# Mutating a nanobody against a Burkholderiales thioesterase family protein

Our target is a thioesterase family protein from Burkholderiales.

Target sequence: MLKLVDDGSPPGPVLFEAVLPVRWGDLDADGHVNNTVMLRYAEEARMQWAAALKLQAEAPDRMPVVAAIACSFHAPVHHPATLRIRVSCSRVGRSSLDLTFAIDALEANAARSCATAYAVWVWVDQATRKSVPIPAPLRALCETPLPA

Starting nanobody, numbered sequentially along the chain: QVQLQESGGGLVQAGGSLRLSCAASGRSLSTYSVGWFRQAPGKEREFVAAISSDGGTTKYVDSVKGRFTISRDNSKNTVYLEMNSLKPEDTAVYYCGAFMSNAGVPSKASDFRYWGQGTQVTVSS

This is the structural model for those sequences.
Amino acid sequence: MLKLVDDGSPPGPVLFEAVLPVRWGDLDADGHVNNTVMLRYAEEARMQWAAALKLQAEAPDRMPVVAAIACSFHAPVHHPATLRIRVSCSRVGRSSLDLTFAIDALEANAARSCATAYAVWVWVDQATRKSVPIPAPLRALCETPLPA
Amino acid sequence: QVQLQESGGGLVQAGGSLRLSCAASGRSLSTYSVGWFRQAPGKEREFVAAISSDGGTTKYVDSVKGRFTISRDNSKNTVYLEMNSLKPEDTAVYYCGAFMSNAGVPSKASDFRYWGQGTQVTVSS
């Protein structure tokens, strides 16, 4: 069962930002971005973050899998638009991370909240598929508080 | 984790020039947006300039446009701030910060996770 991670804890720091264009093909028949595509923007941001951290090279014995996803929609997104997706970690487990994705549309002088996505990202052994600890560099990032 | 070290500050007369460096260790800056901020005594850190991770986008506060140039050299893992036509109002401690992003140039200090220790720039009249 998916549990949304809003337990009153302070939000974690933003760990990665992806700036992504809305593509014409992302729209549904109503002229706005299909709500399932919002999840693909979150996936793209997460995978770009994993690449920036070089997680495959630094932890080749394990792989991430997504155990759960959810999305809350706040406003429709149209084309053309540029999205800013900010990734944060709201909970750190032994083998899992609860990730939050703030999806904003960039406007001339502001960012407008369009959706919030959530994912449970779980690490498993490459060969056995049993759960394993999160890669150490990733755990360190998610547990480090912001500088004072 | 990325560690940042500023250098190149000093005392200079108004109208003069300095080049600040922000050198990184521990991790490549190639996936980081880098920003320069400055802080005068008793004031909050003020945004000065930022450069995207690939160097393709820059952003400046209006008061420094045309006088300051931000650039990066990924082979040296270093970001630079060239400061020309310096004014007494530019006097501050200059900090570089890093934020992991594919293309962003954030300008809020709260967006930057990693910071150097700062370098003093003093512009005499």
């Amino acid at each position: 069962m998916l549990k949304l991670v809003d337990d009153g804890s302070p939000p974690g720091p933003v760990l990665f930002e992806a700036v992504l264009p809305v593509r014409w093909g992302d729209l549904d028949a109503d002229g706005h971005v299909n709500n399932t595509v919002m999840l693909r923007y979150a996936e793209e941001a997460r995978m770009q973050w994993a690449a920036a951290l070089k997680l495959q090279a630094e932890a080749p014995d394990r792989m991430p899998v997504v155990a759960a996803i959810a999305c809350s929609f706040h406003a429709p997104v149209h084309h053309p638009a540029t999205l800013r997706i900010r990734v944060s970690c709201s909970r750190v487990g032994r083998s899992s991370l609860d990730l939050t994705f703030a999806i904003d549309a960039l406007e001339a002088n502001a960012a407008r909240s369009c959706a919030t996505a959530y994912a449970v990202w779980v690490w498993v052994d490459q060969a056995t598929r049993k759960s394993v600890p999160i890669p150490a560099p990733l755990r360190a990032l998610c547990e480090t508080p912001l500088p004072a | 984790q990325v560690q940042l070290q500023e250098s190149g500050g000093g005392l200079v007369q108004a109208g003069g020039s300095l080049r600040l460096s922000c050198a990184a260790s521990g991790r490549s800056l190639s996936t980081y947006s880098v920003g320069w901020f400055r802080q005068a005594p008793g004031k909050e850190r003020e945004f000065v300039a930022a450069i995207s991770s690939d160097g393709g986008t820059t952003k400046y506060v209006d008061s420094v446009k045309g006088r300051f140039t931000i650039s990066r050299d990924n082979s040296k893992n270093t970001v630079y701030l060239e400061m020309n036509s310096l004014k007494p109002e530019d006097t501050a401690v200059y900090y570089c910060g890093a934020f992991m992003s594919n293309a962003g140039v954030p300008s809020k200090a709260s967006d930057f996770r990693y910071w150097g220790q700062g370098t003093q720039v003093t512009v005499s009249s």

Every structure here is computed rather than measured, so take each effect on binding as a prediction.

## CDR1 and the middle of CDR3

We begin with T31S+A103L, and the predicted interaction with the target benefits. In CDR1, S31 rests against the target's A52, as threonine did. In CDR3, L103 only grazes the target's V19, where alanine sat snugly, and the binder's W115 loses the target's P147. These contacts don't explain the gain, and neither mutation can claim it alone. This mutant becomes the parent sequence.

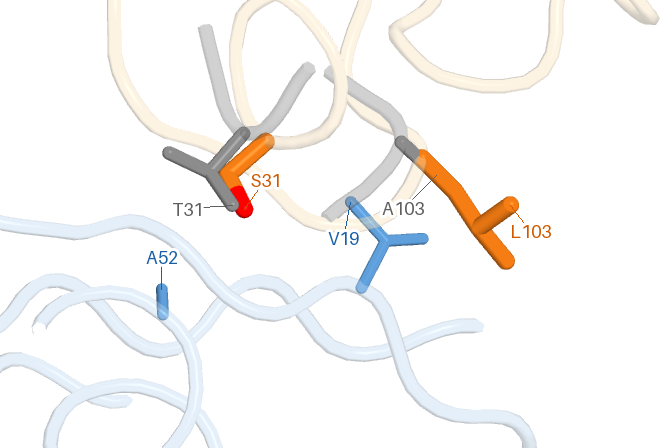
T31S+A103L beside the target's V19 and A52, with old side chains gray, new ones orange and target residues blue. Each close-up shows one of several predicted models, with close polar atoms joined by dashes; some don't hold up in repeat predictions, and the text doesn't count them.

With S101L+N102F in place, the binder is predicted to fall far below the parent sequence. In the parent, S101 hydrogen-bonds to the target's E17, while N102 bonds to the backbone of E17 and V19 and to the helix residue Q48. The mutant has no reliable placement. Larger, nonpolar side chains probably disrupt this network, though we can't divide the blame.

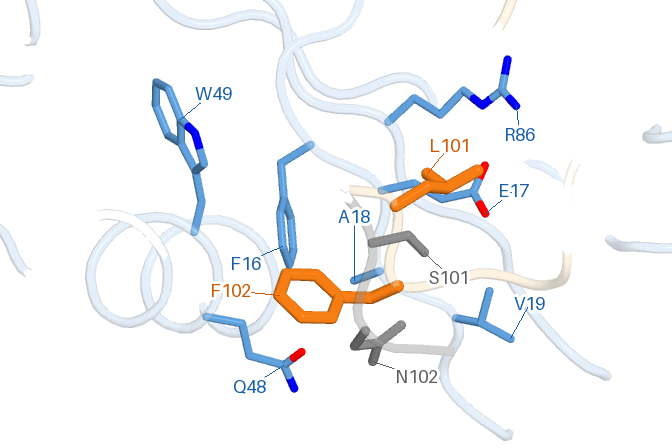
S101L+N102F laid onto the earlier design's pose, near the target's F16, E17, V19 and Q48.

As I read the prediction, M100L+Y114K is a loss for binding. M100 spans the target's strand residue F16 and helix residues A52 and L53. Leucine keeps F16 and a backbone bond to E17 but misses the helix, perhaps for lack of reach. K114 also gives up tyrosine's faint contact with the target's L141, so either mutation could be responsible.

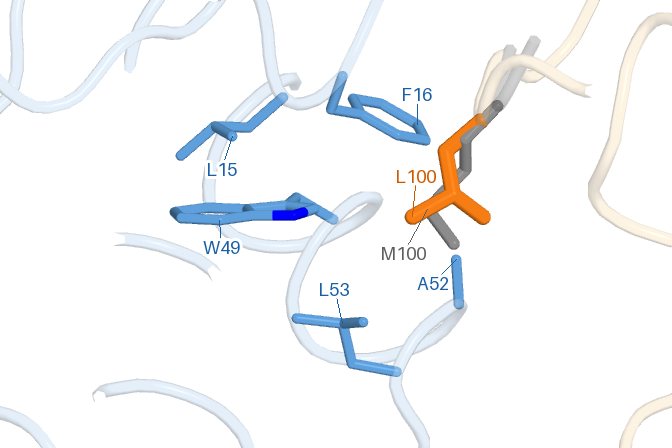
M100L near the target's F16, A52 and L53.

Next to the parent sequence, S101V+D111E is expected to bind far worse. Valine lacks the hydroxyl that serine offers the target's E17, and glutamate lengthens a side chain that forms a salt bridge with the target's R86. The model can't place this mutant with confidence, and the pair alone doesn't tell us which mutation matters.

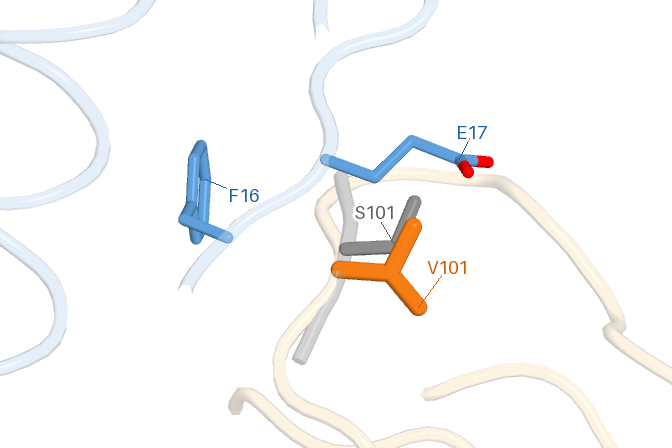
S101V beside the target's F16 and E17.

## Along the target's strands

Now P106E, and the predicted effect is favorable. This CDR3 proline only brushes the target's R86, whereas glutamate forms salt bridges with both R84 and R86. That attraction seems to outweigh sitting against the like-charged E17 and losing the contact between the binder's F99 and the target's V14. We carry P106E forward.

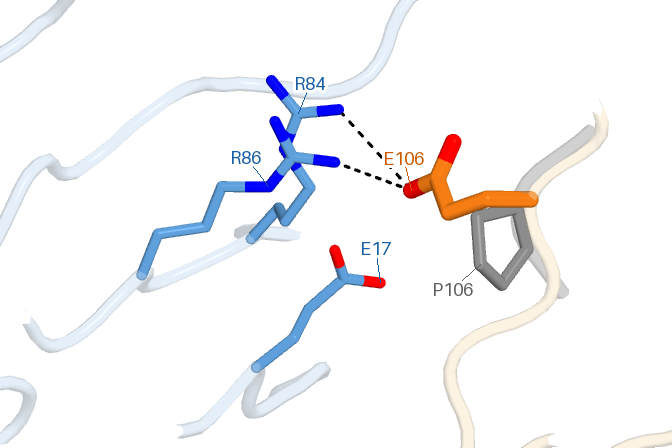
P106E among the target's E17, R84 and R86.

It seems that G104K, placed in the parent sequence, is strongly unfavorable to predicted binding. Glycine lies lightly against the target's E17 and V19, and with lysine no dependable complex emerges. A positive charge near E17 sounds attractive, but the loop may need glycine's small size or backbone freedom.

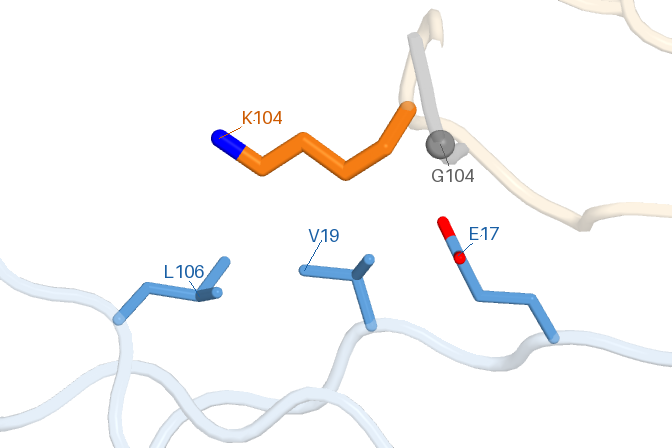
G104K near the target's E17, V19 and L106.

With N102I, the modeled interaction suffers badly. Isoleucine keeps backbone hydrogen bonds to the target's E17 and V19 and touches F16, but loses A18 and the bond to Q48. The binder's S101 also loses its bond to the E17 backbone, although F99 regains V14. I infer that nonpolar contact is a poor exchange for asparagine's amide.

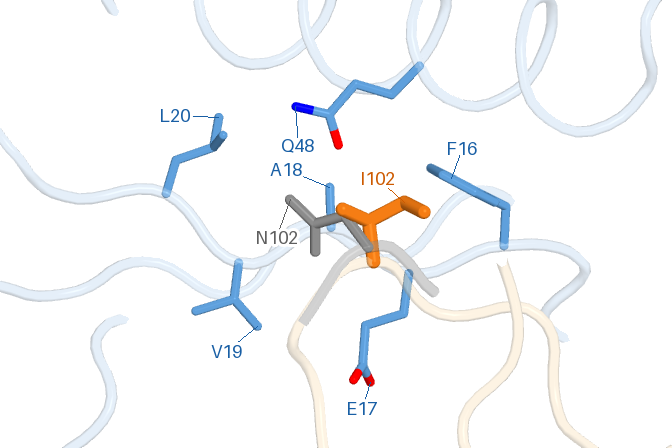
N102I with the target's F16, E17, A18, V19 and Q48.

With G104E in place, the binder is expected to trail the parent sequence by a wide margin. Glycine's light contact with the target's E17 and V19 again gives way to an uncertain placement. Since both charges fare poorly, the likelier problem is having a long side chain here at all.

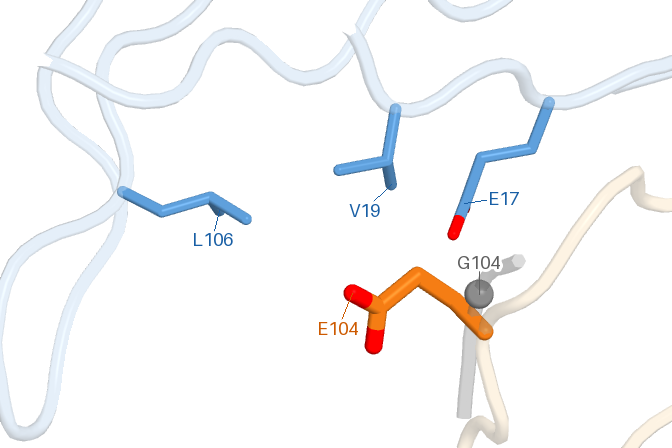
G104E near the target's E17, V19 and L106.

## Between strand and helix

To my eye, M100G is a major loss for predicted binding. Glycine removes the side chain that lies against the target's F16, A52 and L53, and the model finds no convincing pose. Methionine probably serves as a hydrophobic anchor, and may also steady its own backbone bond to E17.

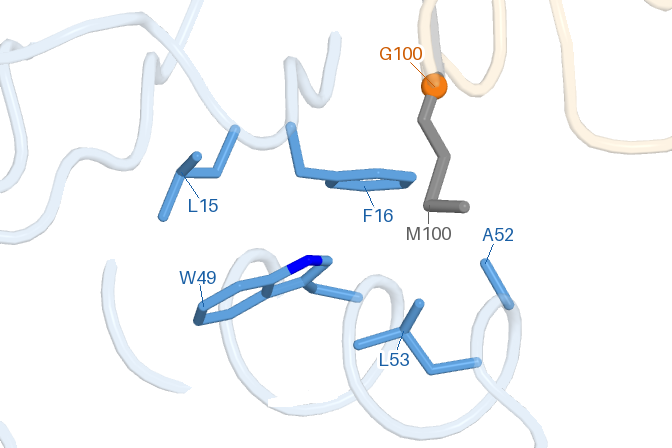
M100G near the target's F16, A52 and L53.

Compared with the parent sequence, N102R binds far worse in the model. Asparagine fits against the target's A18 while bonding to E17, V19 and Q48, but the arginine mutant has no trustworthy pose. Arginine can donate hydrogen bonds too, so polarity alone seems insufficient without the right length and shape.

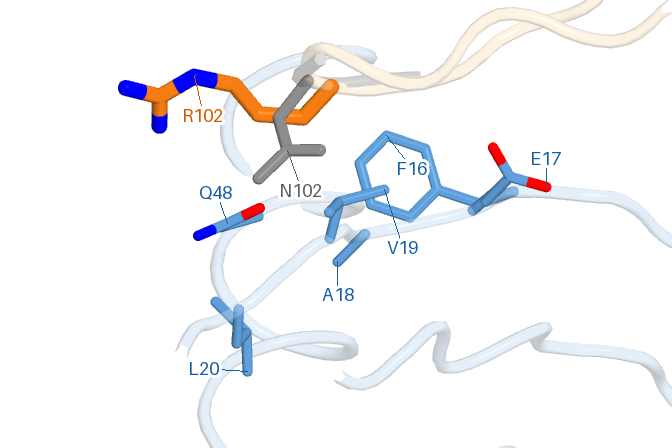
N102R near the target's E17, A18, V19 and Q48.

For S31A, back in CDR1, the computed verdict is unfavorable. Serine sits against the target's helix at A52, and alanine hardly reaches it. The hydroxyl may provide just enough bulk to close that gap.

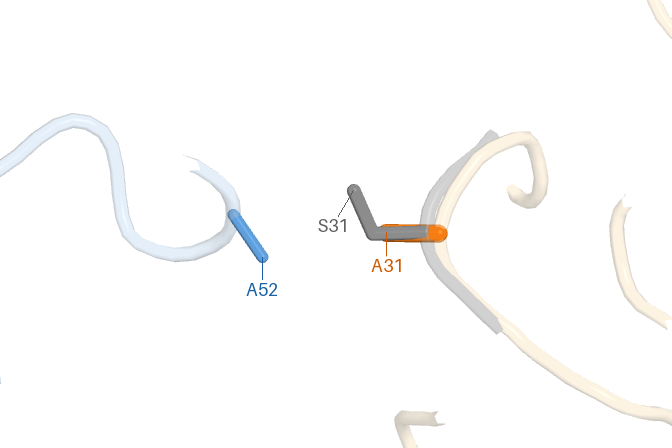
S31A opposite the target's A52.

## The flanks and center of the CDR3 interface

D111E, placed alone in the parent sequence, looks favorable to predicted binding. Aspartate's salt bridge with the target's R86 gives way to glancing contacts with V14, R86 and L146. Elsewhere in the binder, F99 regains V14, S101 gains a hydrogen bond to E17, and E106 leaves the like-charged E17, though it also loses R84.

The benefit may therefore come from the loop resettling. It also points to S101V as the trouble in the earlier pair, although that parent lacked E106. We keep D111E.

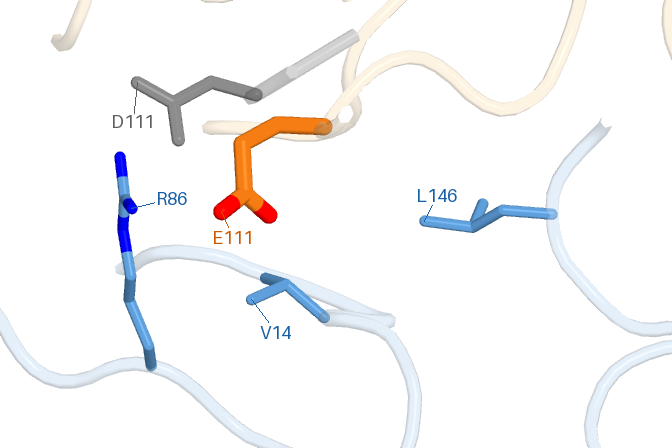
D111E near the target's V14, R86 and L146.

With E111W, the predicted interaction suffers heavily. Tryptophan presses against the target's E17, R84 and R86, giving more contact than glutamate but no negative charge. The binder's E106 is back near E17 and F99 loses V14, although R113 gains a bond to the target's L141 backbone. An acid apparently suits these arginines better than a bulky ring.

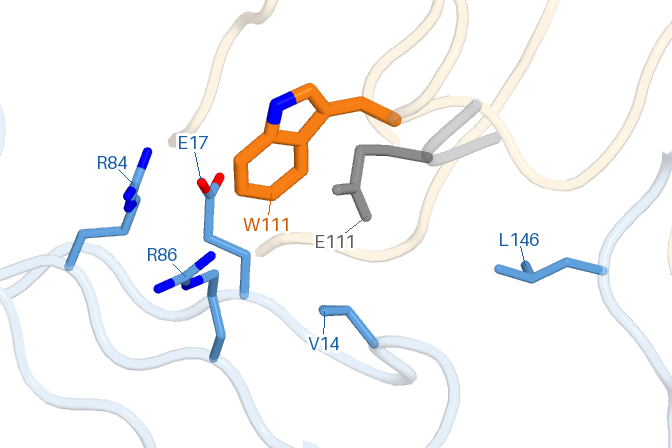
E111W with the target's V14, E17, R84, R86 and L146.

With N102L in place, the binder is predicted to underperform the parent sequence severely. Leucine keeps backbone bonds to the target's E17 and V19 and touches F16 and Q48, but cannot hydrogen-bond to Q48. The binder's M100 also loses A52, and S101 loses its bond to the E17 backbone. Even at a similar size, a hydrocarbon seems unable to replace the amide.

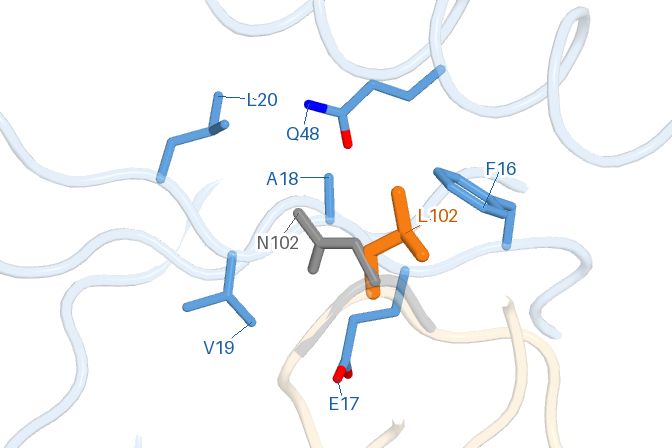
N102L with the target's F16, E17, A18, V19 and Q48.

The way I see it, R113I is a large predicted loss. This CDR3 arginine lies along the target's L141 and L146 and hydrogen-bonds to the T144 backbone. Isoleucine only skims V14 and L15, and the binder's framework W115 loses P147, which it contacts in this parent. The site probably needs both arginine's reach and its polar tip.

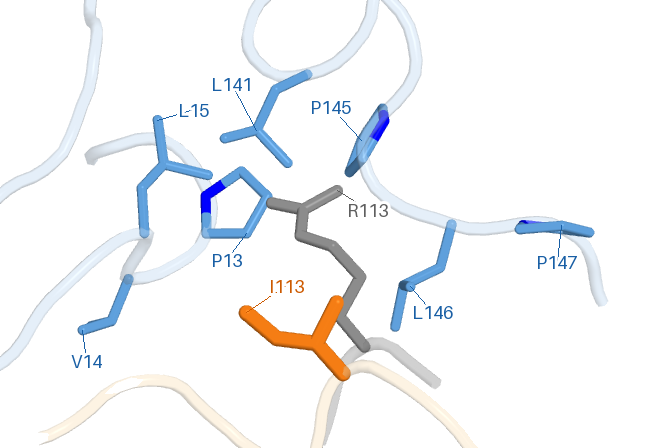
R113I near the target's V14, L15, L141, L146 and P147.

We return to N102R, now in the parent sequence carrying E111, and it is again expected to bind far worse. Asparagine's network with the target's E17, V19 and Q48 gives way to no credible pose, suggesting the same poor fit as before.

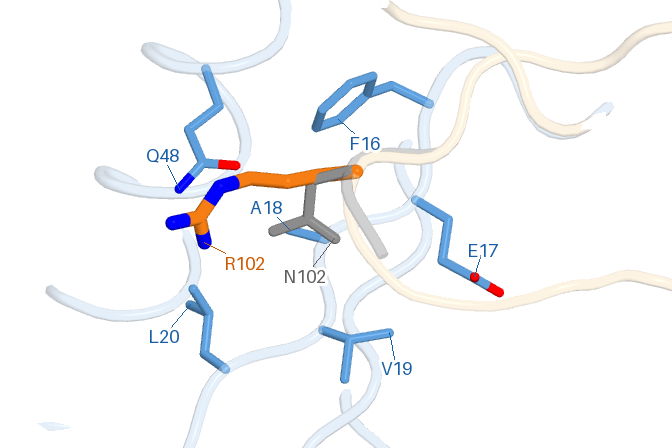
N102R laid onto the earlier design's pose, near the target's E17, A18, V19 and Q48.

## The whole interface

The best design is T31S+A103L+P106E+D111E. It is predicted to bind far better than the starting nanobody, with a confidently modeled interface.

Final sequence: QVQLQESGGGLVQAGGSLRLSCAASGRSLSSYSVGWFRQAPGKEREFVAAISSDGGTTKYVDSVKGRFTISRDNSKNTVYLEMNSLKPEDTAVYYCGAFMSNLGVESKASEFRYWGQGTQVTVSS

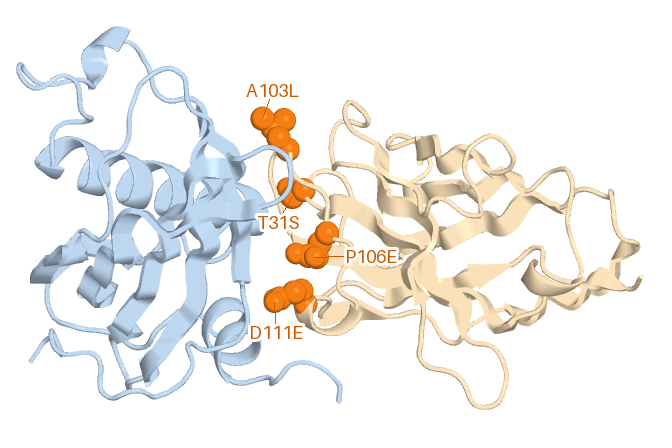
The whole final complex, with the target pale blue, the binder pale orange and side chains that differ from the start as orange spheres.

So what does this target want? The predictions favor a CDR3 that hydrogen-bonds along the target's strand at E17 and V19. In the binder, that means a long hydrophobic methionine at 100, an asparagine at 102 to reach the target's Q48, glycine at 104, and probably a small hydroxyl-bearing serine at 101.

Around this core, they favor binder glutamates at 106 and 111, near the target's R86, arginine at 113 against L141, T144 and L146, and serine over alanine at 31. The binder's R27, F99 and W115 also contact the target, at E58 and L53, V14 and E17, and P147 respectively, but are never varied.

The predictions argue against hydrophobic or long replacements at 102, charged side chains at 104, stripping the side chain from 100, an aromatic ring at 111, and a shorter nonpolar residue at 113.